# Fitting a nanobody to a helical face of Wolbachia RNase III

The chemical problem at this site is to cover a greasy surface without stranding the charges around it. The target is the RNase III domain of ribonuclease 3 from Wolbachia sp. subsp. Drosophila simulans. Its helices present leucine, isoleucine and valine, bordered by charged side chains that need water or a polar partner. Every structure and binding change here is a model's prediction, not an experimental observation.

Target sequence: NDAISKIIDYKFTNYAILEEALTHPSVNKRNSKNQIVSYERLEFLGDSVLNMVVSATLFKLFPEEKEGALAKRKTDLVCGNTIANVAKEIKLGSFIIMNNSERCNGGRCNLKNLENSLEALIGAIYIDGG

Starting nanobody (VHH): QVQLVESGGGVVQAGGSLRLSCAASGSIYFTDYVAWYRQAPGNVRRLVAAIIVILRTPNYEDSVRGRFTISRDNAENTVSLQMNSLKPEDTAIYYCNVFTFKVGPFILSDSWGQGTQVTVSS

Co-folded model of the target and the binder:
């Protein structure tokens, strides 16, 4: 979908992995090979990718700062609240695929769902394009 | 490689405003950051403002916070620096920078523009 490509500044070539990154566990979906097609595994990968990118960036941006100061900056940038707020700002919640119960309980505005889905998208982007 | 062309520099009176623009030819990836640096005569090049693309949150050097605004236009593939309330101390060559971190082949690289002069007169 072109709308999602514009808000995340990336155009997927493999739409199945994009759908997986946007699929909340409440959907409880598996493919024909009995593999989970919701975002948990991509979230696991995406957390590592995000931390590596931020660490590399901080190393480059602040060459005169000691490791402790860099660690504090990283914590502030990648804490769950920060990630959730980025996801809310880009309106990611409207793209998350979830069951009716989760949706009716405010799932599209749930900070944890927003954080997890953004991390999953990062993981999916890494797999799709590196 | 991303090629970068800065524009918008010039001479301005103290208290004035300038808008710098950086046109990028090539892909800016979600793992990149985009930034403006400046170098005053006799000094090292120093960070002014940056955006880590995936995080979208701008970061500023303390001396420009509240006066300068970095922004990115994804559609035009440009990075801008709005500079308000300019001071003579802001006089420098301003450089656009894209830092690329690619994990697959594990590449770290910088792309820099040629710089644009900003001179703030008293």
């Amino acid at each position: 979908n072109d709308a999602i490509s514009k808000i995340i500044d990336y155009k997927f070539t493999n739409y199945a992995i994009l759908e997986e990154a946007l699929t909340h566990p409440s959907v409880n979906k598996r493919n024909s090979k009995n593999q989970i097609v919701s975002y948990e595994r991509l979230e696991f990968l995406g957390d590592s990718v995000l931390n590596m990118v931020v660490s590399a960036t901080l190393f480059k941006l602040f060459p005169e700062e000691k490791e402790g100061a860099l660690a504090k900056r990283k914590t502030d940038l990648v804490c769950g609240n920060t990630i959730a707020n980025v996801a809310k700002e880009i309106k990611l919640g409207s793209f998350i695929i979830m069951n009716n119960s989760e949706r009716c309980n405010g799932g599209r505005c749930n900070l944890k769902n927003l954080e997890n889905s953004l991390e999953a998208l990062i993981g999916a982007i890494y797999i799709d394009g590196g | 490689q991303v090629q970068l062309v800065e524009s918008g520099g010039g001479v301005v009176q103290a208290g004035g405003s300038l808008r710098l623009s950086c046109a990028a030819s090539g892909s800016i990836y979600f793992t990149d950051y985009v930034a403006w640096y400046r170098q005053a005569p006799g000094n090292v090049r120093r960070l002014v403002a940056a955006i880590i693309v995936i995080l979208r949150t701008p970061n500023y050097e303390d001396s420009v916070r509240g006066r300068f605004t970095i922004s990115r236009d994804n559609a035009e593939n440009t990075v801008s620096l709005q500079m308000n309330s300019l001071k003579p101390e802001d006089t420098a060559i301003y450089y656009c920078n894209v830092f690329t971190f690619k994990v697959g082949p594990f590449i770290l690289s910088d792309s820099w523009g040629q710089g644009t002069q900003v001179t703030v007169s008293s």

Numbering runs sequentially along each chain, with no antibody scheme. Mutations are always in the binder, and each mutant is built on and compared with the baseline, the best design up to that point.

## CDR1 and CDR3 along the hydrophobic patch

The first mutation is Phe30Trp in CDR1, where the phenylalanine rests on target Ile125. The predicted effect on binding is an improvement. Tryptophan keeps that contact and also reaches target Val49 and Ile122, so its larger ring probably covers more nonpolar surface. This mutant becomes the baseline.

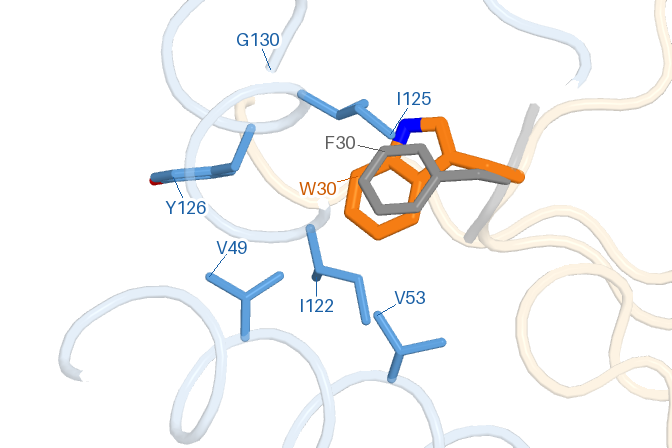
Phe30Trp near target Val49, Ile122 and Ile125, with the old side chain gray, the new one orange and target residues blue. These views use one predicted model apiece and draw its polar contacts as dashes; some don't hold up in repeat predictions, and the text doesn't count them.

Val103Trp enlarges a CDR3 residue lying against target Met52 and Tyr126. Built into the baseline, it loosens predicted binding. The ring adds target Val49, Val53 and Gly130, so the contacts don't explain the loss. Touching more surface is no guarantee of a better fit.

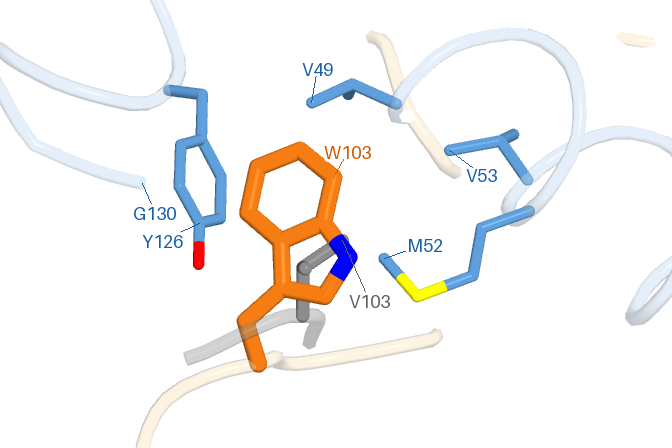
Val103Trp with target Val49, Met52, Val53, Tyr126 and Gly130.

## Around target Lys60 and the flanking loops

Tyr33Asn + Ile52Asn + Asp110Glu touches all three CDRs. Tyr33 covers target Thr57, Lys60 and Leu61, Ile52 meets the same threonine, and Asp110 forms a salt bridge with the lysine. This variant is predicted to bind far less tightly. Glu110 keeps the bridge, but the asparagines make little contact and the binder shifts. Replacing hydrophobic bulk with small amides is a plausible cause, though no mutation is isolated.

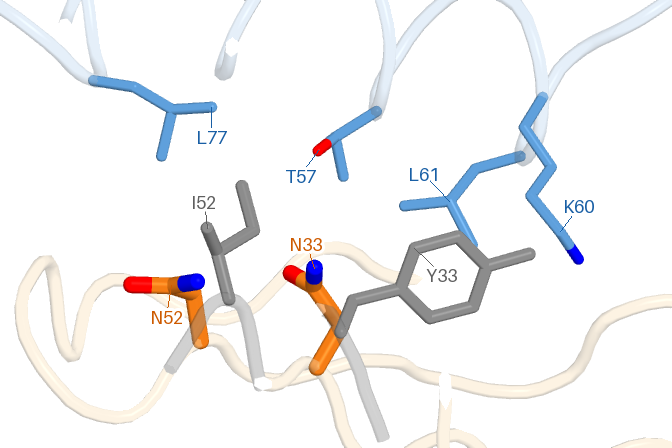
Tyr33Asn and Ile52Asn with target Thr57, Lys60, Leu61 and Leu77.

Ile28Leu changes a CDR1 residue with no lasting target contact. In the model, this binder underperforms the baseline. Leucine only grazes target Asp9, while binder Leu55 loses target Leu77 and binder Thr57 picks it up. The altered branching may act indirectly through loop shape.

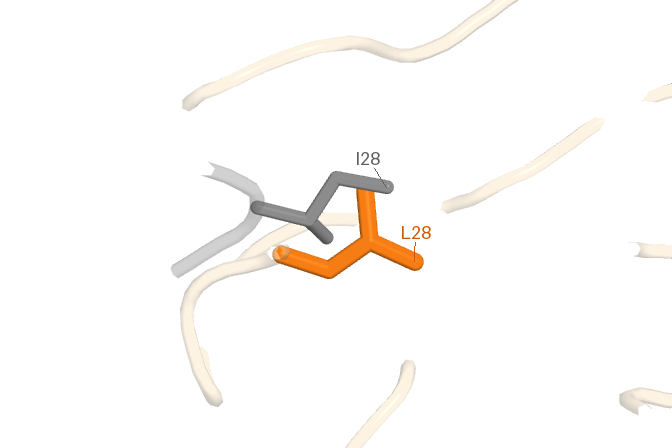
Ile28Leu, with no target residue near enough to draw.

Tyr29Ser + Val103Trp pairs a CDR1 position that doesn't engage the target with the valine beside target Met52 and Tyr126. The prediction is an impairment. Ser29 also stays clear, and Trp103 spreads onto target Val49 and Val53 while binder Phe101 loses Val53. Since Val103Trp fares worse alone too, it is the likelier culprit.

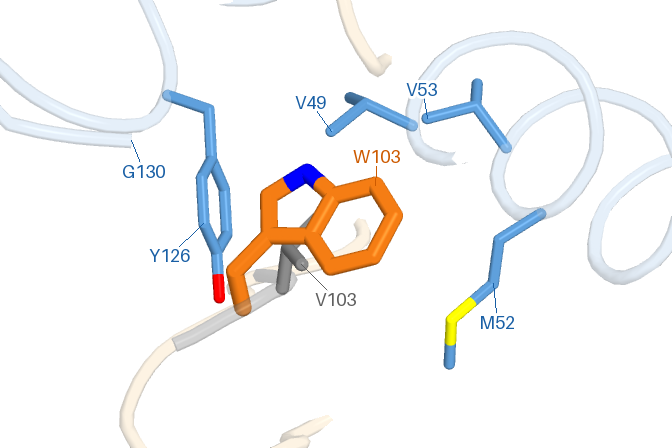
Val103Trp in the double mutant, with target Val49, Met52, Val53 and Tyr126.

Tyr33Phe + Asp110Ser alters the ring over target Thr57, Lys60 and Leu61 and the acid paired with Lys60. Together they weaken computed binding. Phe33 holds the threonine and leucine but leaves the lysine, which Ser110 only brushes. Losing the charge partner probably matters, although the two effects can't be separated.

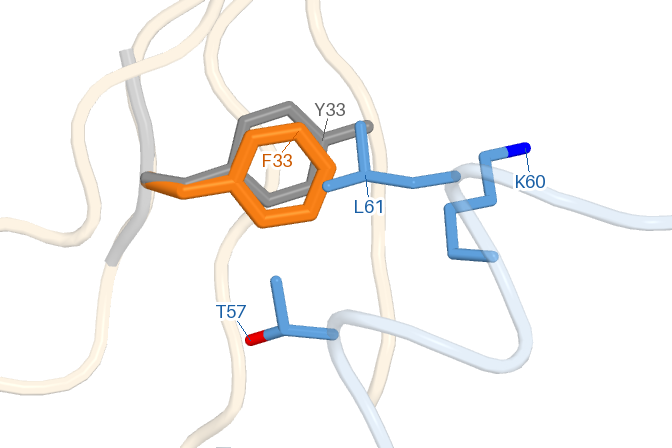
Tyr33Phe with target Thr57, Lys60 and Leu61.

In Tyr29Ser + Gly104Arg, the tyrosine is off the interface and the CDR3 glycine just skims target Tyr126 and Gly130. This variant is expected to bind less tightly. Arginine settles against Tyr126, Ser29 finds no partner, and the binder's framework Leu47 loses target Phe62. These changes don't show which mutation is responsible.

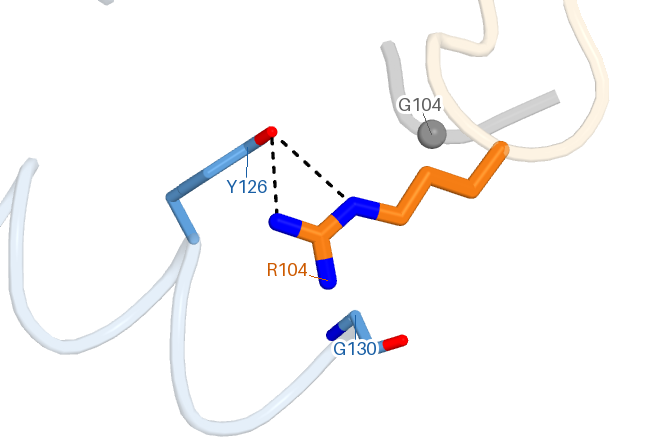
Gly104Arg with target Tyr126 and Gly130.

## CDR2 and the stem of CDR3

Thr57Val + Asn59Glu changes CDR2, where binder Thr57 lightly touches target Thr82 and Val86, and Asn59 grazes target Leu77. The mutant matches the baseline in predicted binding, so the baseline stays. Valine now meets Leu77, and glutamate forms a salt bridge with target Arg73. The cost of taking those charges out of water may cancel their attraction.

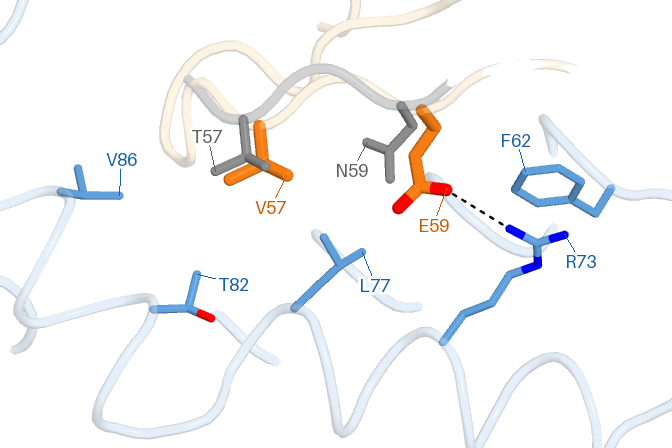
Thr57Val and Asn59Glu with target Arg73, Leu77, Thr82 and Val86.

Phe101Leu + Val103Tyr + Asp110Leu reworks CDR3. Phe101 lies across target Met52, Val53 and Ala56, Val103 meets Met52 and Tyr126, and Asp110 pairs with target Lys60. The model indicates a severe impairment. It cannot place the binder reliably, so there are no new contacts to read. Removing the acid and enlarging position 103 are both suspects.

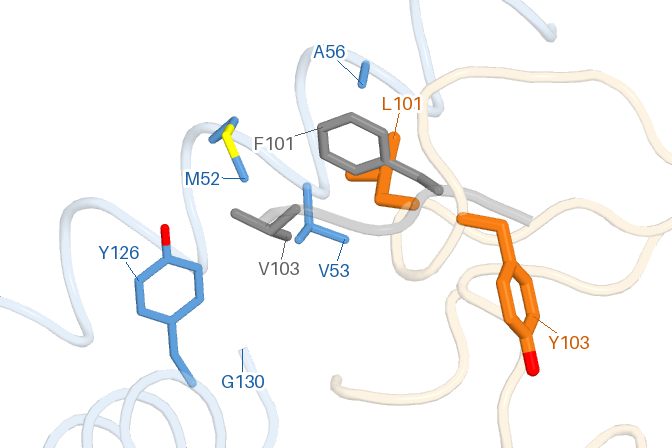
Phe101Leu and Val103Tyr with target Met52, Val53, Ala56 and Tyr126.

Ile28Leu + Leu55Arg + Asp110Tyr replaces the noncontacting isoleucine, a CDR2 leucine nestled against target Leu50 and Leu77, and the partner of target Lys60. Predicted binding drops sharply, again without a trustworthy pose. Arginine would put a charge among hydrocarbons, but tyrosine also cannot supply the salt bridge, and Ile28Leu is unfavorable alone.

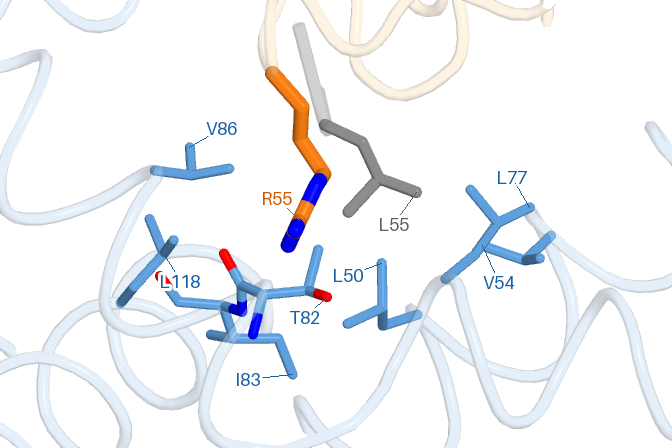
Leu55Arg laid onto the earlier design's pose, with target Leu50, Val54, Leu77 and Ile83.

Phe99Tyr + Asp110Pro changes both CDR3 residues that meet target Lys60, the ring by packing and the acid by charge. This variant should bind less tightly, according to the model. Tyr99 stays on the lysine and binder Leu108 joins it, but Pro110 and Tyr33 make no lasting contact with it. Packing apparently fails to replace the ion pair, and proline may also distort the loop.

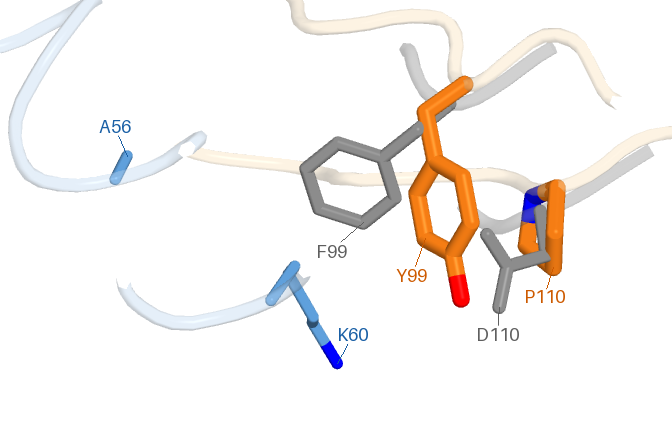
Phe99Tyr and Asp110Pro with target Ala56 and Lys60.

## CDR1 and CDR3 around target Thr57 and Tyr126

Tyr33Asn + Phe101Trp + Gly104Ala alters the tyrosine over target Thr57, Lys60 and Leu61, the ring on target Met52, Val53 and Ala56, and the glycine near target Tyr126. The mutant underperforms in the prediction. Trp101 hydrogen-bonds to target Thr57 and Ala104 meets target Gly129, but Asn33 disengages. The pose shifts, taking binder Trp30 off its previous partners. Both Asn33 mutants move, hinting that bulk here helps seat the binder.

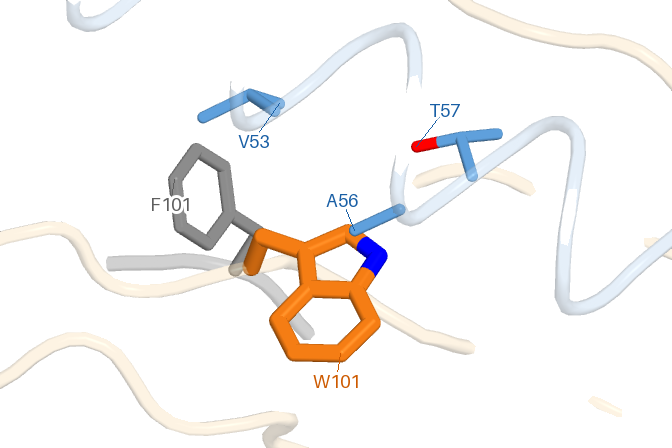
Phe101Trp with target Val53, Ala56 and Thr57, the old binder laid onto the new pose.

Tyr33Leu changes only the residue covering target Thr57, Lys60 and Leu61. It is a probable wash in the model and isn't carried forward. Leucine retains the threonine and leucine contacts, while binder Asn97 gains a hydrogen bond to Lys60. A sizeable nonpolar group seems sufficient here, which points toward Asp110Ser as the problem in the earlier Tyr33Phe pair.

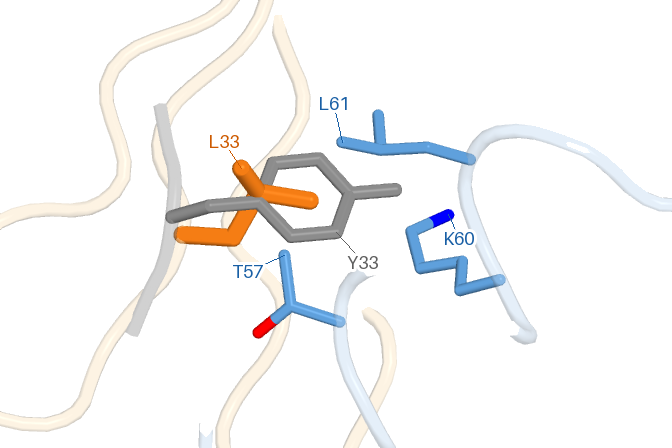
Tyr33Leu with target Thr57, Lys60 and Leu61.

Asp32Asn + Gly104Arg replaces a CDR1 acid with no stable target partner and the glycine skimming target Tyr126 and Gly130. The pair tightens predicted binding and becomes the baseline. Asn32 hydrogen-bonds to target Thr57, and Arg104 lies along Tyr126 and Ile127, bonding to the latter's backbone. CDR1 also gains hydrogen bonds, from Ser27 to target Asp9 and from Tyr29 to the target's Ile7 backbone, while Trp30 leaves target Val49 and Ile122. Because Arg104 did not bring a gain alongside Ser29, its value may depend on context, with the neutral amide at 32 possibly helping CDR1 reseat.

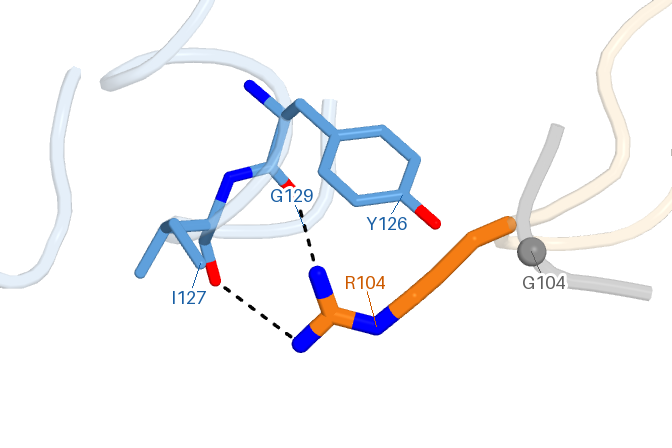
Gly104Arg with target Tyr126, Ile127 and Gly129.

Trp30Phe + Asn32Asp + Leu108Glu reverses two earlier mutations and changes a noncontacting CDR3 leucine. Trp30 currently touches target Ile8, Asp9 and Ile125 and bonds to the Ile8 backbone, while Asn32 bonds to target Thr57. The variant is computed to bind less tightly. Phe30 sits on target Ile122 and Ile125, neither new acid engages, and the hydrogen bonds from Ser27 and Tyr29 vanish. This suggests the CDR1 network matters, without singling out one mutation.

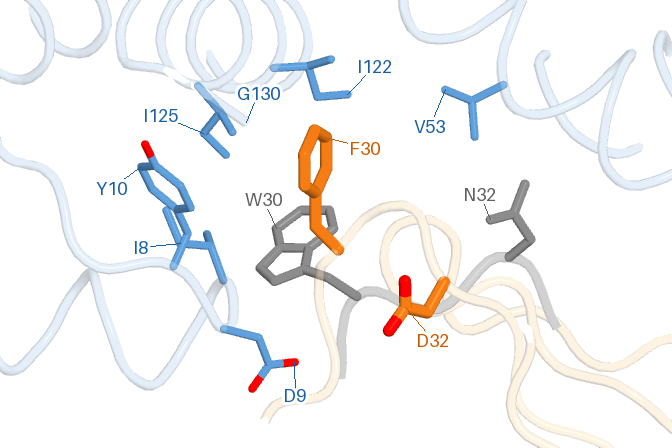
Trp30Phe and Asn32Asp with target Ile8, Asp9, Ile122 and Ile125.

## CDR2 and CDR3 against the helices

In Tyr29Ser + Leu55Val + Asn59Leu, Tyr29 starts out bonded to the target's Ile7 backbone and touching Ile8 and Asp9. Leu55 meets target Val54, Leu77 and Thr82, and Asn59 grazes target Phe62 and Arg73. This mutant outperforms the baseline in predicted binding and replaces it. Ser29 takes over from Ser27 in bonding to Asp9, Val55 keeps Leu77, and Leu59 rests on Phe62. Trp30 adds a bond to the Asp9 backbone. Serine may be useful now that CDR1 has rearranged, and leucine suits an aromatic neighbor, but the credit is shared.

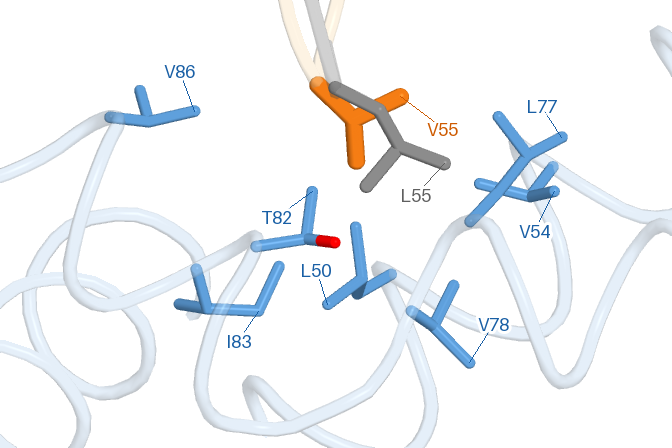
Leu55Val with target Leu50, Val54, Leu77 and Thr82.

Val55Met + Leu59Met + Phe99Asp changes the residues against target Leu77, Phe62 and Lys60, respectively. The predicted result is a large impairment. Met55 reaches target Leu50 and Ile83 instead, and Met59 keeps Phe62 and adds target Arg73. Asp99 hardly meets the lysine despite its opposite charge, and binder Asn32 and Tyr33 lose their hydrogen bonds to the target. The ring at 99 may have supported that region, though the methionines could contribute too.

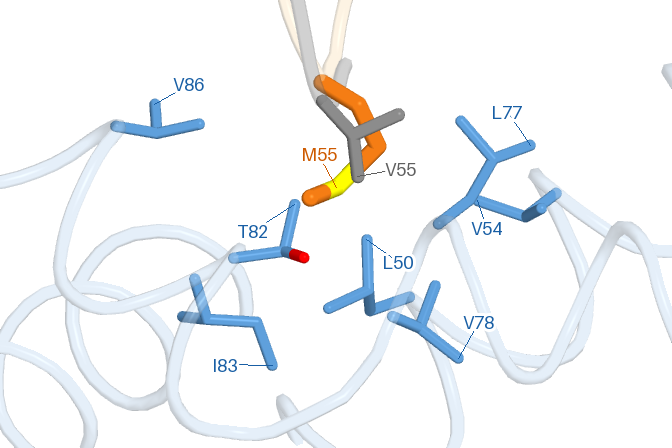
Val55Met with target Leu50, Leu77 and Ile83.

Phe101Leu shrinks a CDR3 ring whose only firm contact is now target Ala56. Computed binding is preserved, and the baseline stays. Leucine only brushes the alanine, suggesting that this contact contributes little in the present pose.

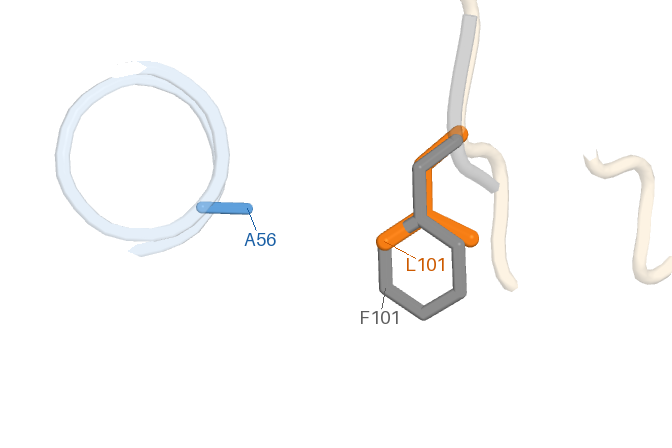
Phe101Leu with target Ala56.

## What this target wants from a binder

The best design carries Tyr29Ser + Phe30Trp + Asp32Asn + Leu55Val + Asn59Leu + Gly104Arg. It is predicted to bind far better than the starting nanobody, with a confidently modelled interface.

Final sequence: QVQLVESGGGVVQAGGSLRLSCAASGSISWTNYVAWYRQAPGNVRRLVAAIIVIVRTPLYEDSVRGRFTISRDNAENTVSLQMNSLKPEDTAIYYCNVFTFKVRPFILSDSWGQGTQVTVSS

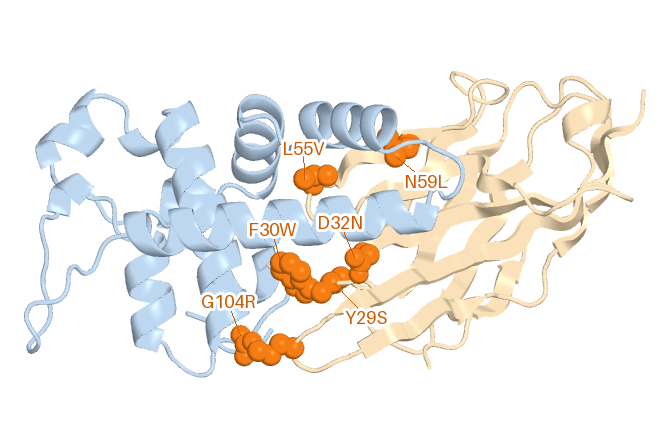
The whole final complex, with the target pale blue, the binder pale orange and side chains that differ from the start as orange spheres.

The predictions favor a nonpolar center with well-placed polar partners around it. Binder position 33 suits tyrosine or leucine over target Thr57 and Leu61. Aliphatic residues at binder positions 47, 52, 54, 55 and 59 cover the surface that includes target Leu50, Val53, Leu61, Phe62 and Leu77.

In CDR1, Trp30 has the clearest individual support, offering both a broad ring for target Ile125 and hydrogen bonding to the backbone of target Ile8 and Asp9. Small, neutral polar residues at 29 and 32, which bond to target Asp9 and Thr57, are favored only as parts of combinations. The same holds for Arg104 against target Tyr126. Binder Arg56 pairs with target Glu89, but is never varied.

At target Lys60, the predictions favor keeping Phe99 and Asp110. Every mutant that replaces either fares worse, even with glutamate at 110, though neither is changed alone. Position 101 tolerates leucine in the final design.

The model disfavors tryptophan at 103 and leucine at 28. With less certainty, it also argues against small polar residues at 33 and 52 and a charge at 55.